A binder for this site on excinuclease ABC subunit C, a DNA repair protein from Pseudomonadota, faces a mixed chemical problem. Nonpolar side chains on helix and strand lie among charged groups and loops with exposed backbone, so covering the site displaces water from oily and polar atoms alike. All structures and binding effects here are predictions, not measurements, and may be mistaken.

Target sequence: MAFYVYMVMNPTTGALYIGHTDDISRRAHEHRHGLLPGWSRDHGCKKLVWYADFESRDAAKQREWQMKKWKRDWKLRQIAEDNPDGVDLYERLNW

Starting nanobody: EVQLVESGGGVVQPGGSLRLSCVASRITFSLYWMAWYRQTPGNQRDWLATILGETVQRYADSVKGRFTVSRDNAKNTVYLQMNSLRPEDTALYYCRDATGDYWGQGTLVTVSS

Folding the sequences together gives this model.
């Protein structure tokens, strides 16, 4: 069973939201369609721009917490390193 | 609807330089995440460089140290400065809005002696 840390972005403003989940396909779908009330929906963060898998929920939560403390440039460097093409990674998850 | 127009291509000798421009001519989309690609006949487009946010840049190994991506948001323009050009750099060059998945029409660069 895998757990995930992910980032969704508003592609127009660059607003960035970080979360964790045990179902990346469902969570990405929910963000894409504005199904999750809160900051990310209010700021239009719909594009899945980064994610990584983890062996446990605690590992994912710890990584999420660390990444939320990163400077914005560090988050963007991680995104550009792993997703330089800028694709919506939801398309790779496409169910 | 977004239109991206590349320009600045041309014919140059090996070792020469060119600066390509990519102008976004429709609605304000973010020039926040832009990328350059190139394509030779019969091949898929190869990623070359990405600019993300104000300071984050990434380059393919084949162009690192020779090509530089930059932008001028006031002009809705992204640039690709190409130095130390080689015959293998001959290709049709495209810009792309990575956030909106839009492509330009391309500009041709020919490097020949």
């Amino acid at each position: 069973m895998a757990f995930y840390v992910y980032m969704v972005m508003n592609p127009t403003t660059g607003a960035l939201y970080i979360g964790h989940t045990d179902d990346i396909s469902r969570r990405a779908h929910e963000h894409r369609h504005g199904l999750l009330p809160g900051w990310s929906r209010d700021h239009g963060c719909k594009k899945l721009v980064w994610y990584a898998d983890f062996e446990s929920r605690d590992a994912a939560k710890q990584r999420e917490w660390q990444m939320k403390k990163w400077k914005r440039d560090w988050k963007l460097r991680q995104i550009a390193e792993d997703n330089p093409d800028g694709v919506d990674l939801y398309e790779r998850l496409n169910w | 609807e977004v239109q991206l127009v590349e320009s600045g291509g041309g014919v140059v000798q090996p070792g020469g330089s060119l600066r390509l421009s990519c102008v976004a001519s429709r609605i304000t989309f973010s020039l926040y995440w832009m990328a350059w690609y190139r394509q030779t006949p019969g091949n898929q487009r190869d990623w070359l460089a990405t600019i993300l946010g104000e300071t984050v840049q990434r380059y393919a190994d084949s162009v690192k140290g020779r090509f530089t991506v930059s932008r001028d948001n006031a002009k809705n323009t992204v640039y690709l400065q190409m130095n130390s050009l080689r015959p293998e750099d001959t290709a049709l060059y495209y810009c792309r809005d990575a956030t909106g998945d839009y492509w330009g029409q391309g500009t041709l660069v020919t490097v020949s002696s």

Residues are numbered sequentially along each chain, without an antibody scheme. At the outset, binder Trp33 in CDR1 lies against target Met9, Val49 and Ile79, while CDR2 covers the target helix spanning Arg72 to Ala80. CDR3 and the framework reach the target loops around Pro11 and Asp85.

## Mutant 1: positions 32 and 100

Y32S+G100R reduces predicted binding relative to the starting design, which remains the running best. In CDR1, Tyr32 rests on target Met9 and Gly14 and hydrogen-bonds to Arg72, while Gly100 in CDR3 only grazes target Lys47. The mutant cannot be placed reliably. Removing the ring or bringing a positive charge near that lysine could each be responsible.

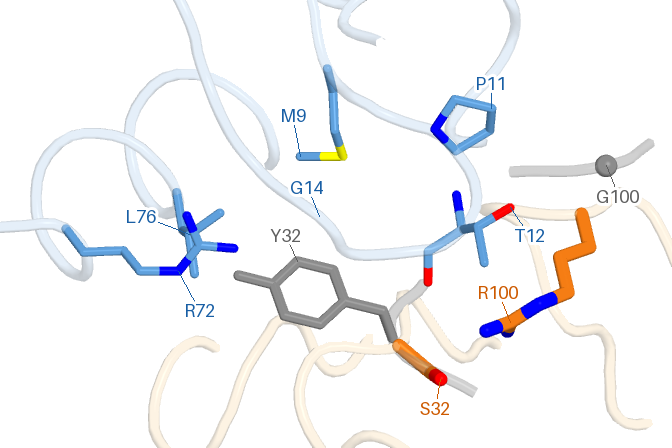
Y32S+G100R, with old side chains in gray, new ones in orange and target residues, including Met9, Gly14 and Arg72, in blue. These views use one predicted model apiece and draw its polar contacts as dashes; some don't hold up in repeat predictions, and the text doesn't count them.

## Mutant 2: positions 57 and 58

Q57T+R58A, in CDR2, brings a predicted gain and becomes the running best. Neither residue at position 57 touches the target consistently. Binder Arg58 lies against target Ala80 and Glu81, and alanine keeps only the Ala80 contact. The long, charged side chain thus appears dispensable, although the contacts do not reveal which change helps.

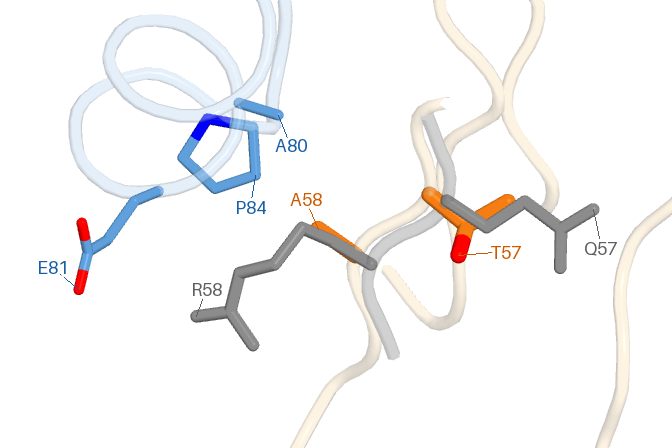
Q57T+R58A beside target Ala80, Glu81 and Pro84.

## Mutant 3: positions 52 and 55

L52F+T55A is expected to hurt greatly and is set aside. Within CDR2, Leu52 fits against Leu76 and Ile79 of the target helix, and Thr55 now just brushes target Asp73. No dependable pose emerges for the mutant. A rigid ring may fit poorly where leucine sits, but the loss of the threonine hydroxyl could also matter.

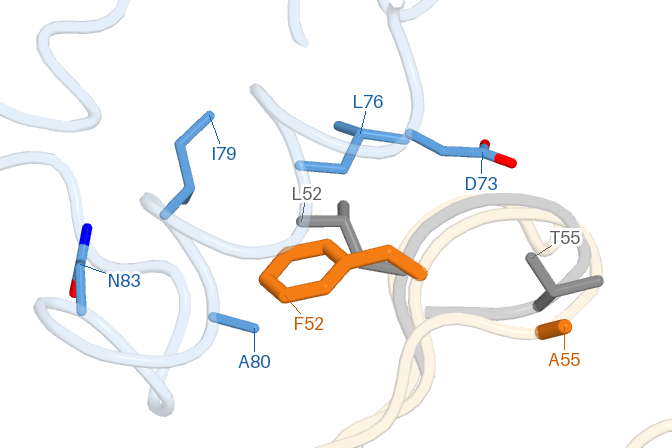
L52F+T55A with target Asp73, Leu76 and Ile79.

## Mutant 4: positions 50 and 96

With T50I+R96V, predicted binding is sharply reduced, and the running best stands. Thr50 in CDR2 and Arg96 in CDR3 hydrogen-bond to the target backbone at Pro84 and Asp85, respectively. Neither new side chain can form such a bond, which may explain why the mutant has no convincing placement.

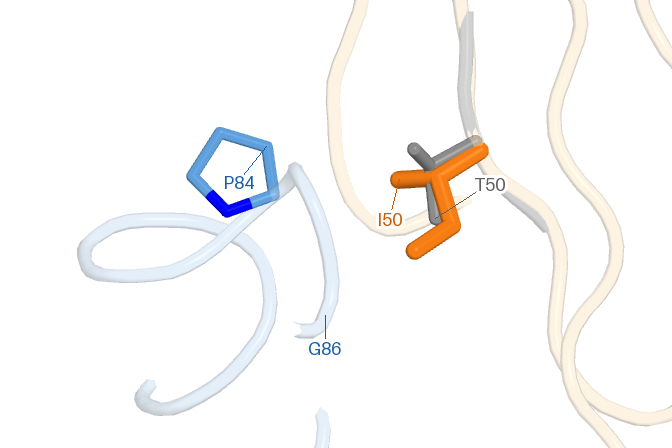
T50I, overlaid on the earlier design's pose, near target Pro84 and Gly86.

## Mutant 5: positions 99 and 100

T99N+G100F improves predicted binding, and both CDR3 changes are carried forward. Like the threonine it replaces, Asn99 touches target Pro11 and hydrogen-bonds to its backbone. It gives up contact with target Thr12 but forms a hydrogen bond to Lys47. Phe100 covers target Pro11 and Thr12, where glycine has no lasting contact. Aromatic rings pair well with proline, so added packing is a plausible cause, though either change could contribute.

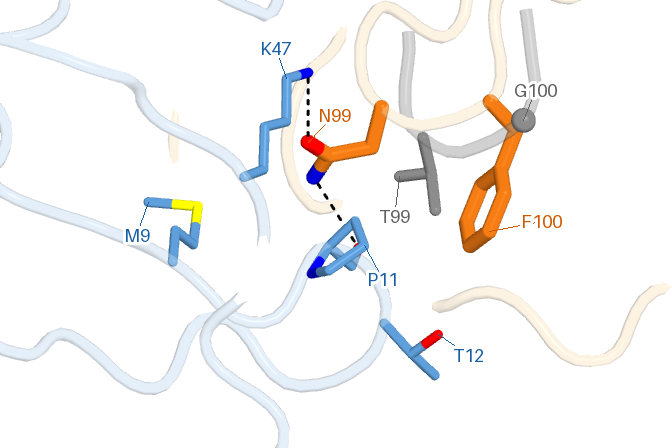
T99N+G100F alongside target Pro11, Thr12 and Lys47.

## Mutant 6: positions 31 and 32

The CDR1 pair L31I+Y32L is expected to help and joins the running best. Position 31 has no stable target contact before or after. Tyr32 packs against target Met9 and Gly14 and hydrogen-bonds to Arg72, whereas Leu32 merely skims these residues and Pro11. The contacts leave the gain unexplained, but suggest that the tyrosine's hydrogen bond is not essential.

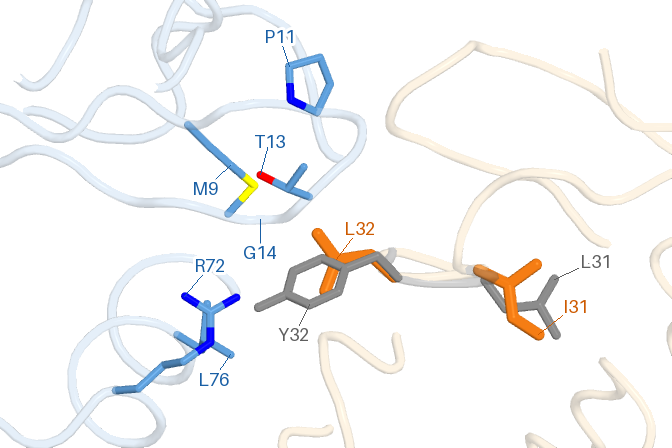
L31I+Y32L near target Met9, Pro11, Gly14 and Arg72.

## Mutant 7: positions 32 and 96

L32A+R96E gives a large predicted loss and is dropped. Binder Leu32 has only glancing contacts, around target Met9, whereas Arg96 hydrogen-bonds to the backbone of target Asp85. Glutamate cannot donate that bond and would bring a negative charge toward the aspartate. This is a reasonable suspect, but the mutant's pose is uncertain and the alanine may share the blame.

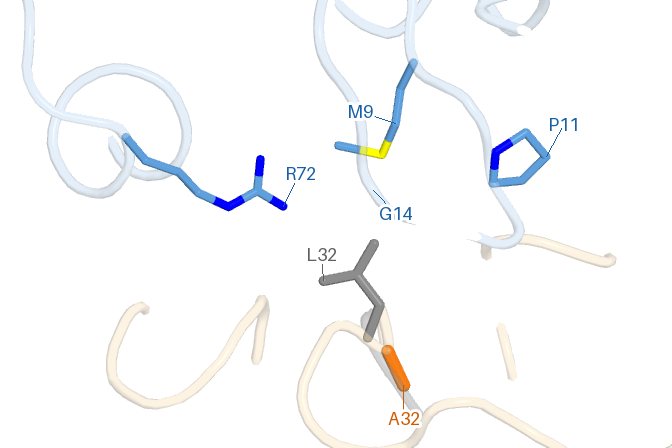
L32A with target Met9, Pro11, Gly14 and Arg72.

## Mutant 8: position 99

N99D alone strongly reduces predicted binding, so asparagine stays in CDR3. Asp99 still touches target Pro11, and a salt bridge replaces the hydrogen bond to Lys47. However, the bond to the Pro11 backbone disappears, as does the packing of binder Phe100 on that proline. An amide can donate a hydrogen bond to a backbone carbonyl and a carboxylate cannot. The new charge pair apparently fails to repay these losses.

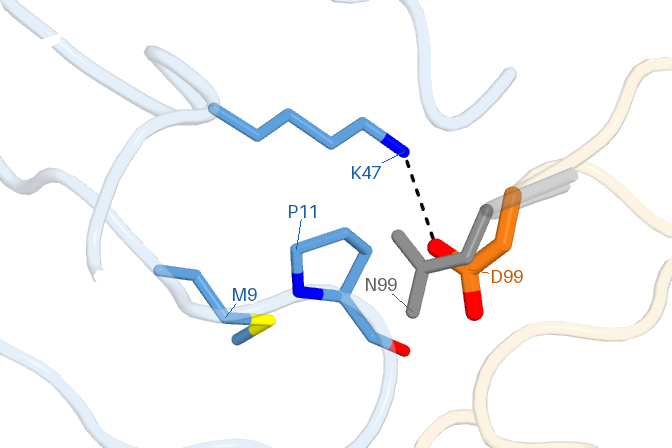
N99D beside target Met9, Pro11 and Lys47.

## Mutant 9: position 56

For V56Y, in CDR2, the predicted loss is large, and valine is retained. Val56 sits on target Asp73, Leu76 and Arg77, while tyrosine trades Asp73 for Ala80. Elsewhere, binder Ser30 gains packing and a backbone hydrogen bond at target Thr12. Binder Trp33, Tyr37 and Trp47, however, lose their respective contacts with target Val49, Asp85 and Pro84. The larger ring seems to shift the whole nanobody.

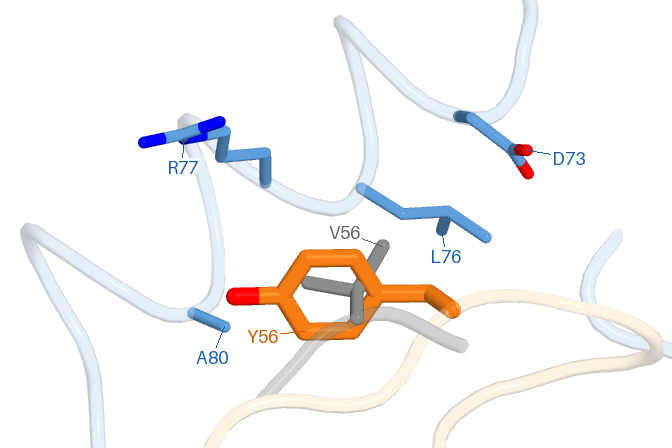
V56Y with target Asp73, Leu76, Arg77 and Ala80.

## Mutant 10: position 52

L52Q is expected to hurt severely and is not kept. Leucine at this CDR2 position meets the hydrocarbon side chains of target Leu76 and Ile79, and with glutamine no reliable complex is modelled. The two residues are of broadly similar size, so the likely cost is burying a polar amide against a surface that offers it no hydrogen bonds.

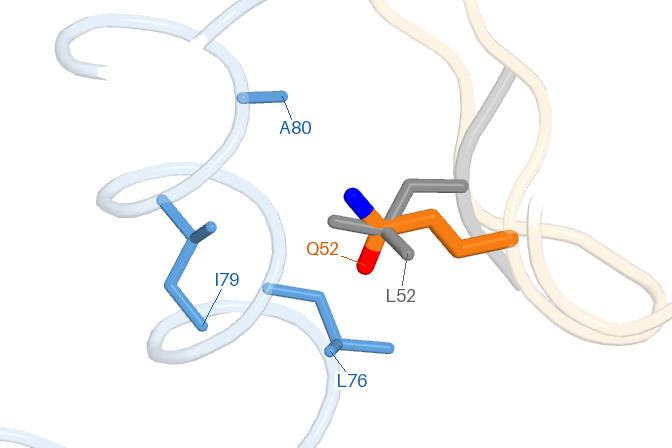
L52Q near target Leu76, Ile79 and Ala80.

## Mutant 11: positions 33 and 56

W33E+V56R leaves predicted binding far below that of the running best. Trp33 in CDR1 spans target Met9, Val49, Ile79 and Gly86, and Val56 in CDR2 lies on the target helix at Arg77. The mutant has no trustworthy pose. Both changes put charge in place of nonpolar packing, and the new arginine may also be repelled by the target's own.

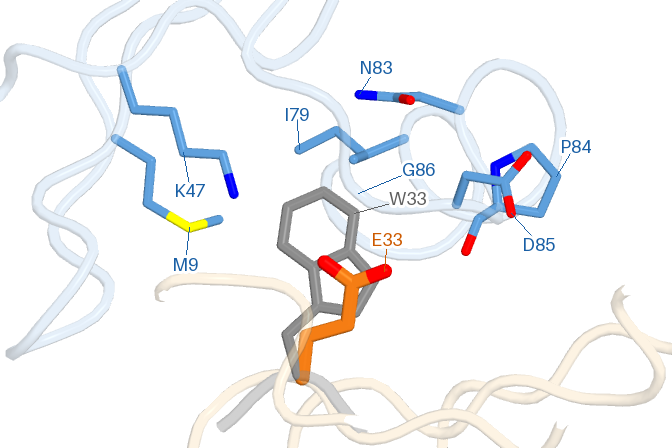
W33E, superimposed on the earlier design's pose, with target Met9, Ile79 and Gly86.

## Mutant 12: positions 33 and 56

W33S+V56Y produces a heavy predicted loss and is discarded. Its position on the target is unresolved. Serine is presumably too small to replace tryptophan across target Met9, Val49 and Ile79. Yet V56Y is already very costly alone, so this pair cannot establish the effect of the serine.

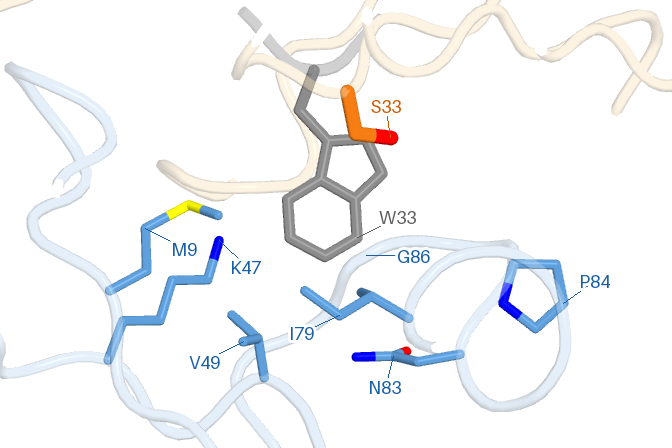
W33S with target Met9, Val49, Ile79 and Gly86.

## Mutant 13: position 29

F29R improves predicted binding and enters the running best. Both phenylalanine and arginine at this CDR1 position lie against target Thr12, and no new hydrogen bond or salt bridge appears. The contacts therefore do not account for the gain. Possibly arginine packs through its hydrocarbon stem while its charged tip stays in water.

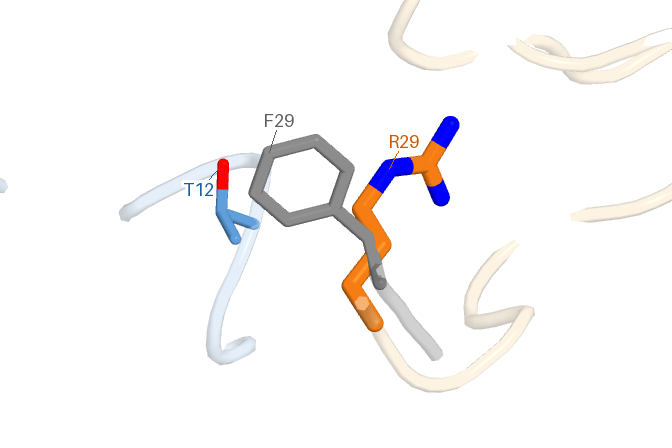
F29R next to target Thr12.

## Mutant 14: positions 52 and 56

L52A+V56N greatly reduces predicted binding, and neither CDR2 change is adopted. Together, Leu52 and Val56 cover target Leu76 and its neighbors Asp73, Arg77 and Ile79. Alanine shortens one side chain and asparagine makes the other polar. The mutant lacks a credible pose, perhaps because too little nonpolar surface remains to meet the helix.

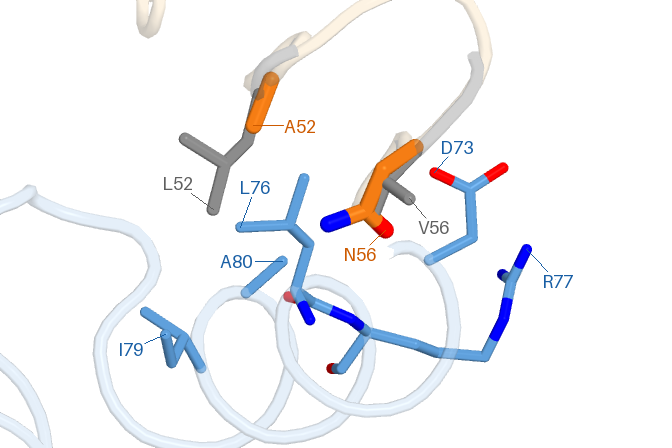
L52A+V56N, laid over the earlier design's pose, with target Asp73, Leu76, Arg77 and Ile79.

## Mutant 15: position 50

T50F carries a large predicted loss, so threonine remains in CDR2. The ring packs against target Ala80 and Pro84 but forfeits the hydrogen bond to the Pro84 backbone. Binder Trp33 also parts from target Met9 and Val49, and binder Leu52 from target Ile79. The extra bulk appears to pry neighboring contacts apart.

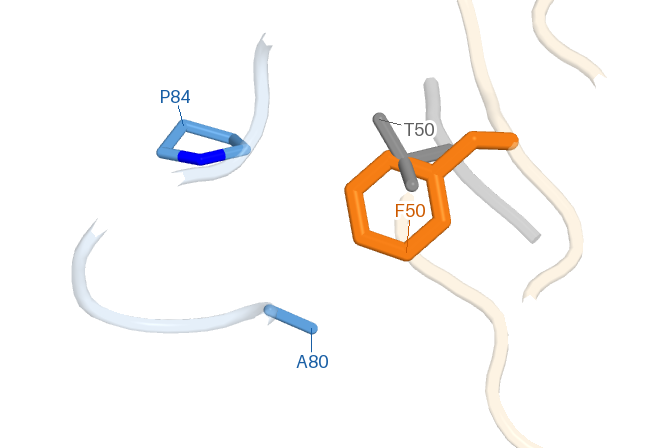
T50F beside target Ala80 and Pro84.

## Mutant 16: positions 50 and 98

T50V+A98L is expected to hurt badly, leaving the running best as it is. In CDR3, Leu98 turns alanine's faint contacts into packing on target Asp85 and Gly86, and its backbone hydrogen-bonds to target Lys47. Meanwhile binder Val50 loses the bond to target Pro84, scarcely reaching it, and binder Ala58 leaves target Ala80. Valine resembles threonine in shape, which points to the missing hydroxyl, although crowding by leucine is also possible.

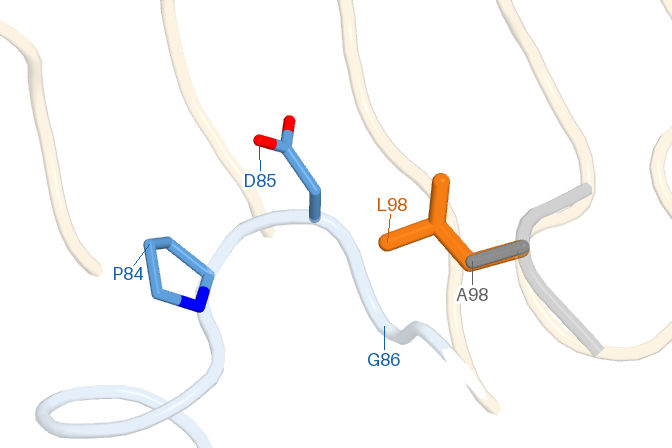
A98L with target Pro84, Asp85 and Gly86.

## Mutant 17: positions 52 and 100

With L52I+F100W, predicted binding is reduced, and the pair is not retained. Ile52 in CDR2 keeps target Leu76 but exchanges Ile79 for Ala80. Trp100 in CDR3 covers target Pro11 and Thr12, as phenylalanine does. Isoleucine's different branching may suit the helix less well, but its effect cannot be separated from that of the larger ring.

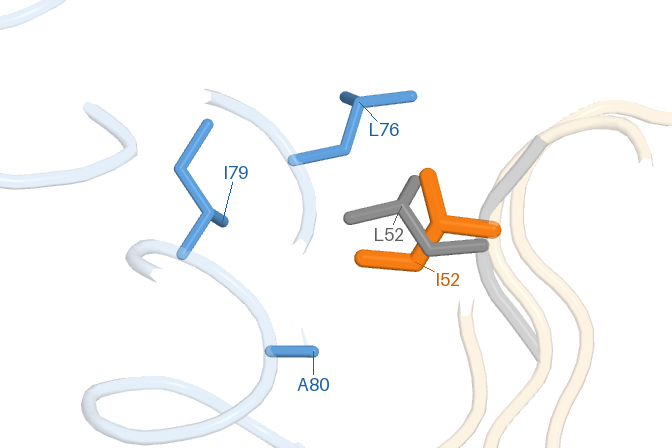
L52I near target Leu76, Ile79 and Ala80.

## What the site asks of a binder

The best design overall is mutant 13, which carries F29R+L31I+Y32L+Q57T+R58A+T99N+G100F. Its predicted binding is much improved over the start, and its interface is modelled with confidence.

Final sequence: EVQLVESGGGVVQPGGSLRLSCVASRITRSILWMAWYRQTPGNQRDWLATILGETVTAYADSVKGRFTVSRDNAKNTVYLQMNSLRPEDTALYYCRDANFDYWGQGTLVTVSS

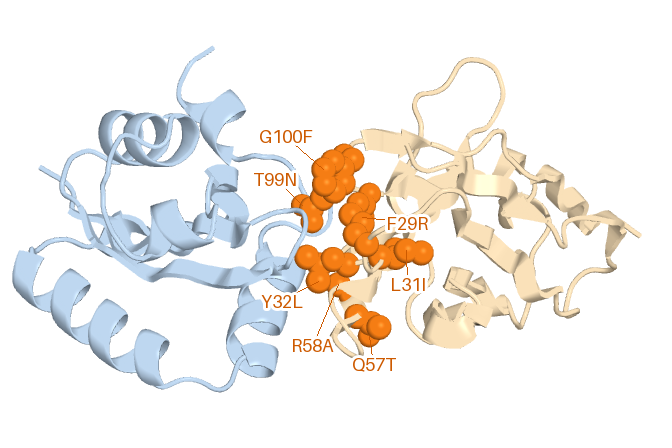
The whole final complex, with the target in pale blue, the binder in pale orange and side chains that differ from the start as orange spheres.

The predictions favor a closely fitted nonpolar center. Binder Trp33 spans target Met9, Val49 and Ile79, while binder Leu52 and Val56 cover the helix around target Leu76. Single changes support leucine and valine at these positions. The case for tryptophan rests on its contacts and on paired changes.

Around this center, the predictions favor side chains that donate hydrogen bonds to the target's loop backbone: binder Thr50 to Pro84, Arg96 to Asp85 and Asn99 to Pro11. Binder Tyr37 and Thr55 add bonds to target Asp85 and Asp73, and binder Trp47 rests on target Pro84.

The predicted gains come from the surrounding positions of the binder: arginine at 29 and, as parts of pairs, leucine at 32, alanine at 58 and phenylalanine at 100 beside Asn99. The changes to avoid are aromatic bulk at 50 or 56, polarity or charge in the nonpolar center, and removal of a donor to the target backbone, even in exchange for a salt bridge.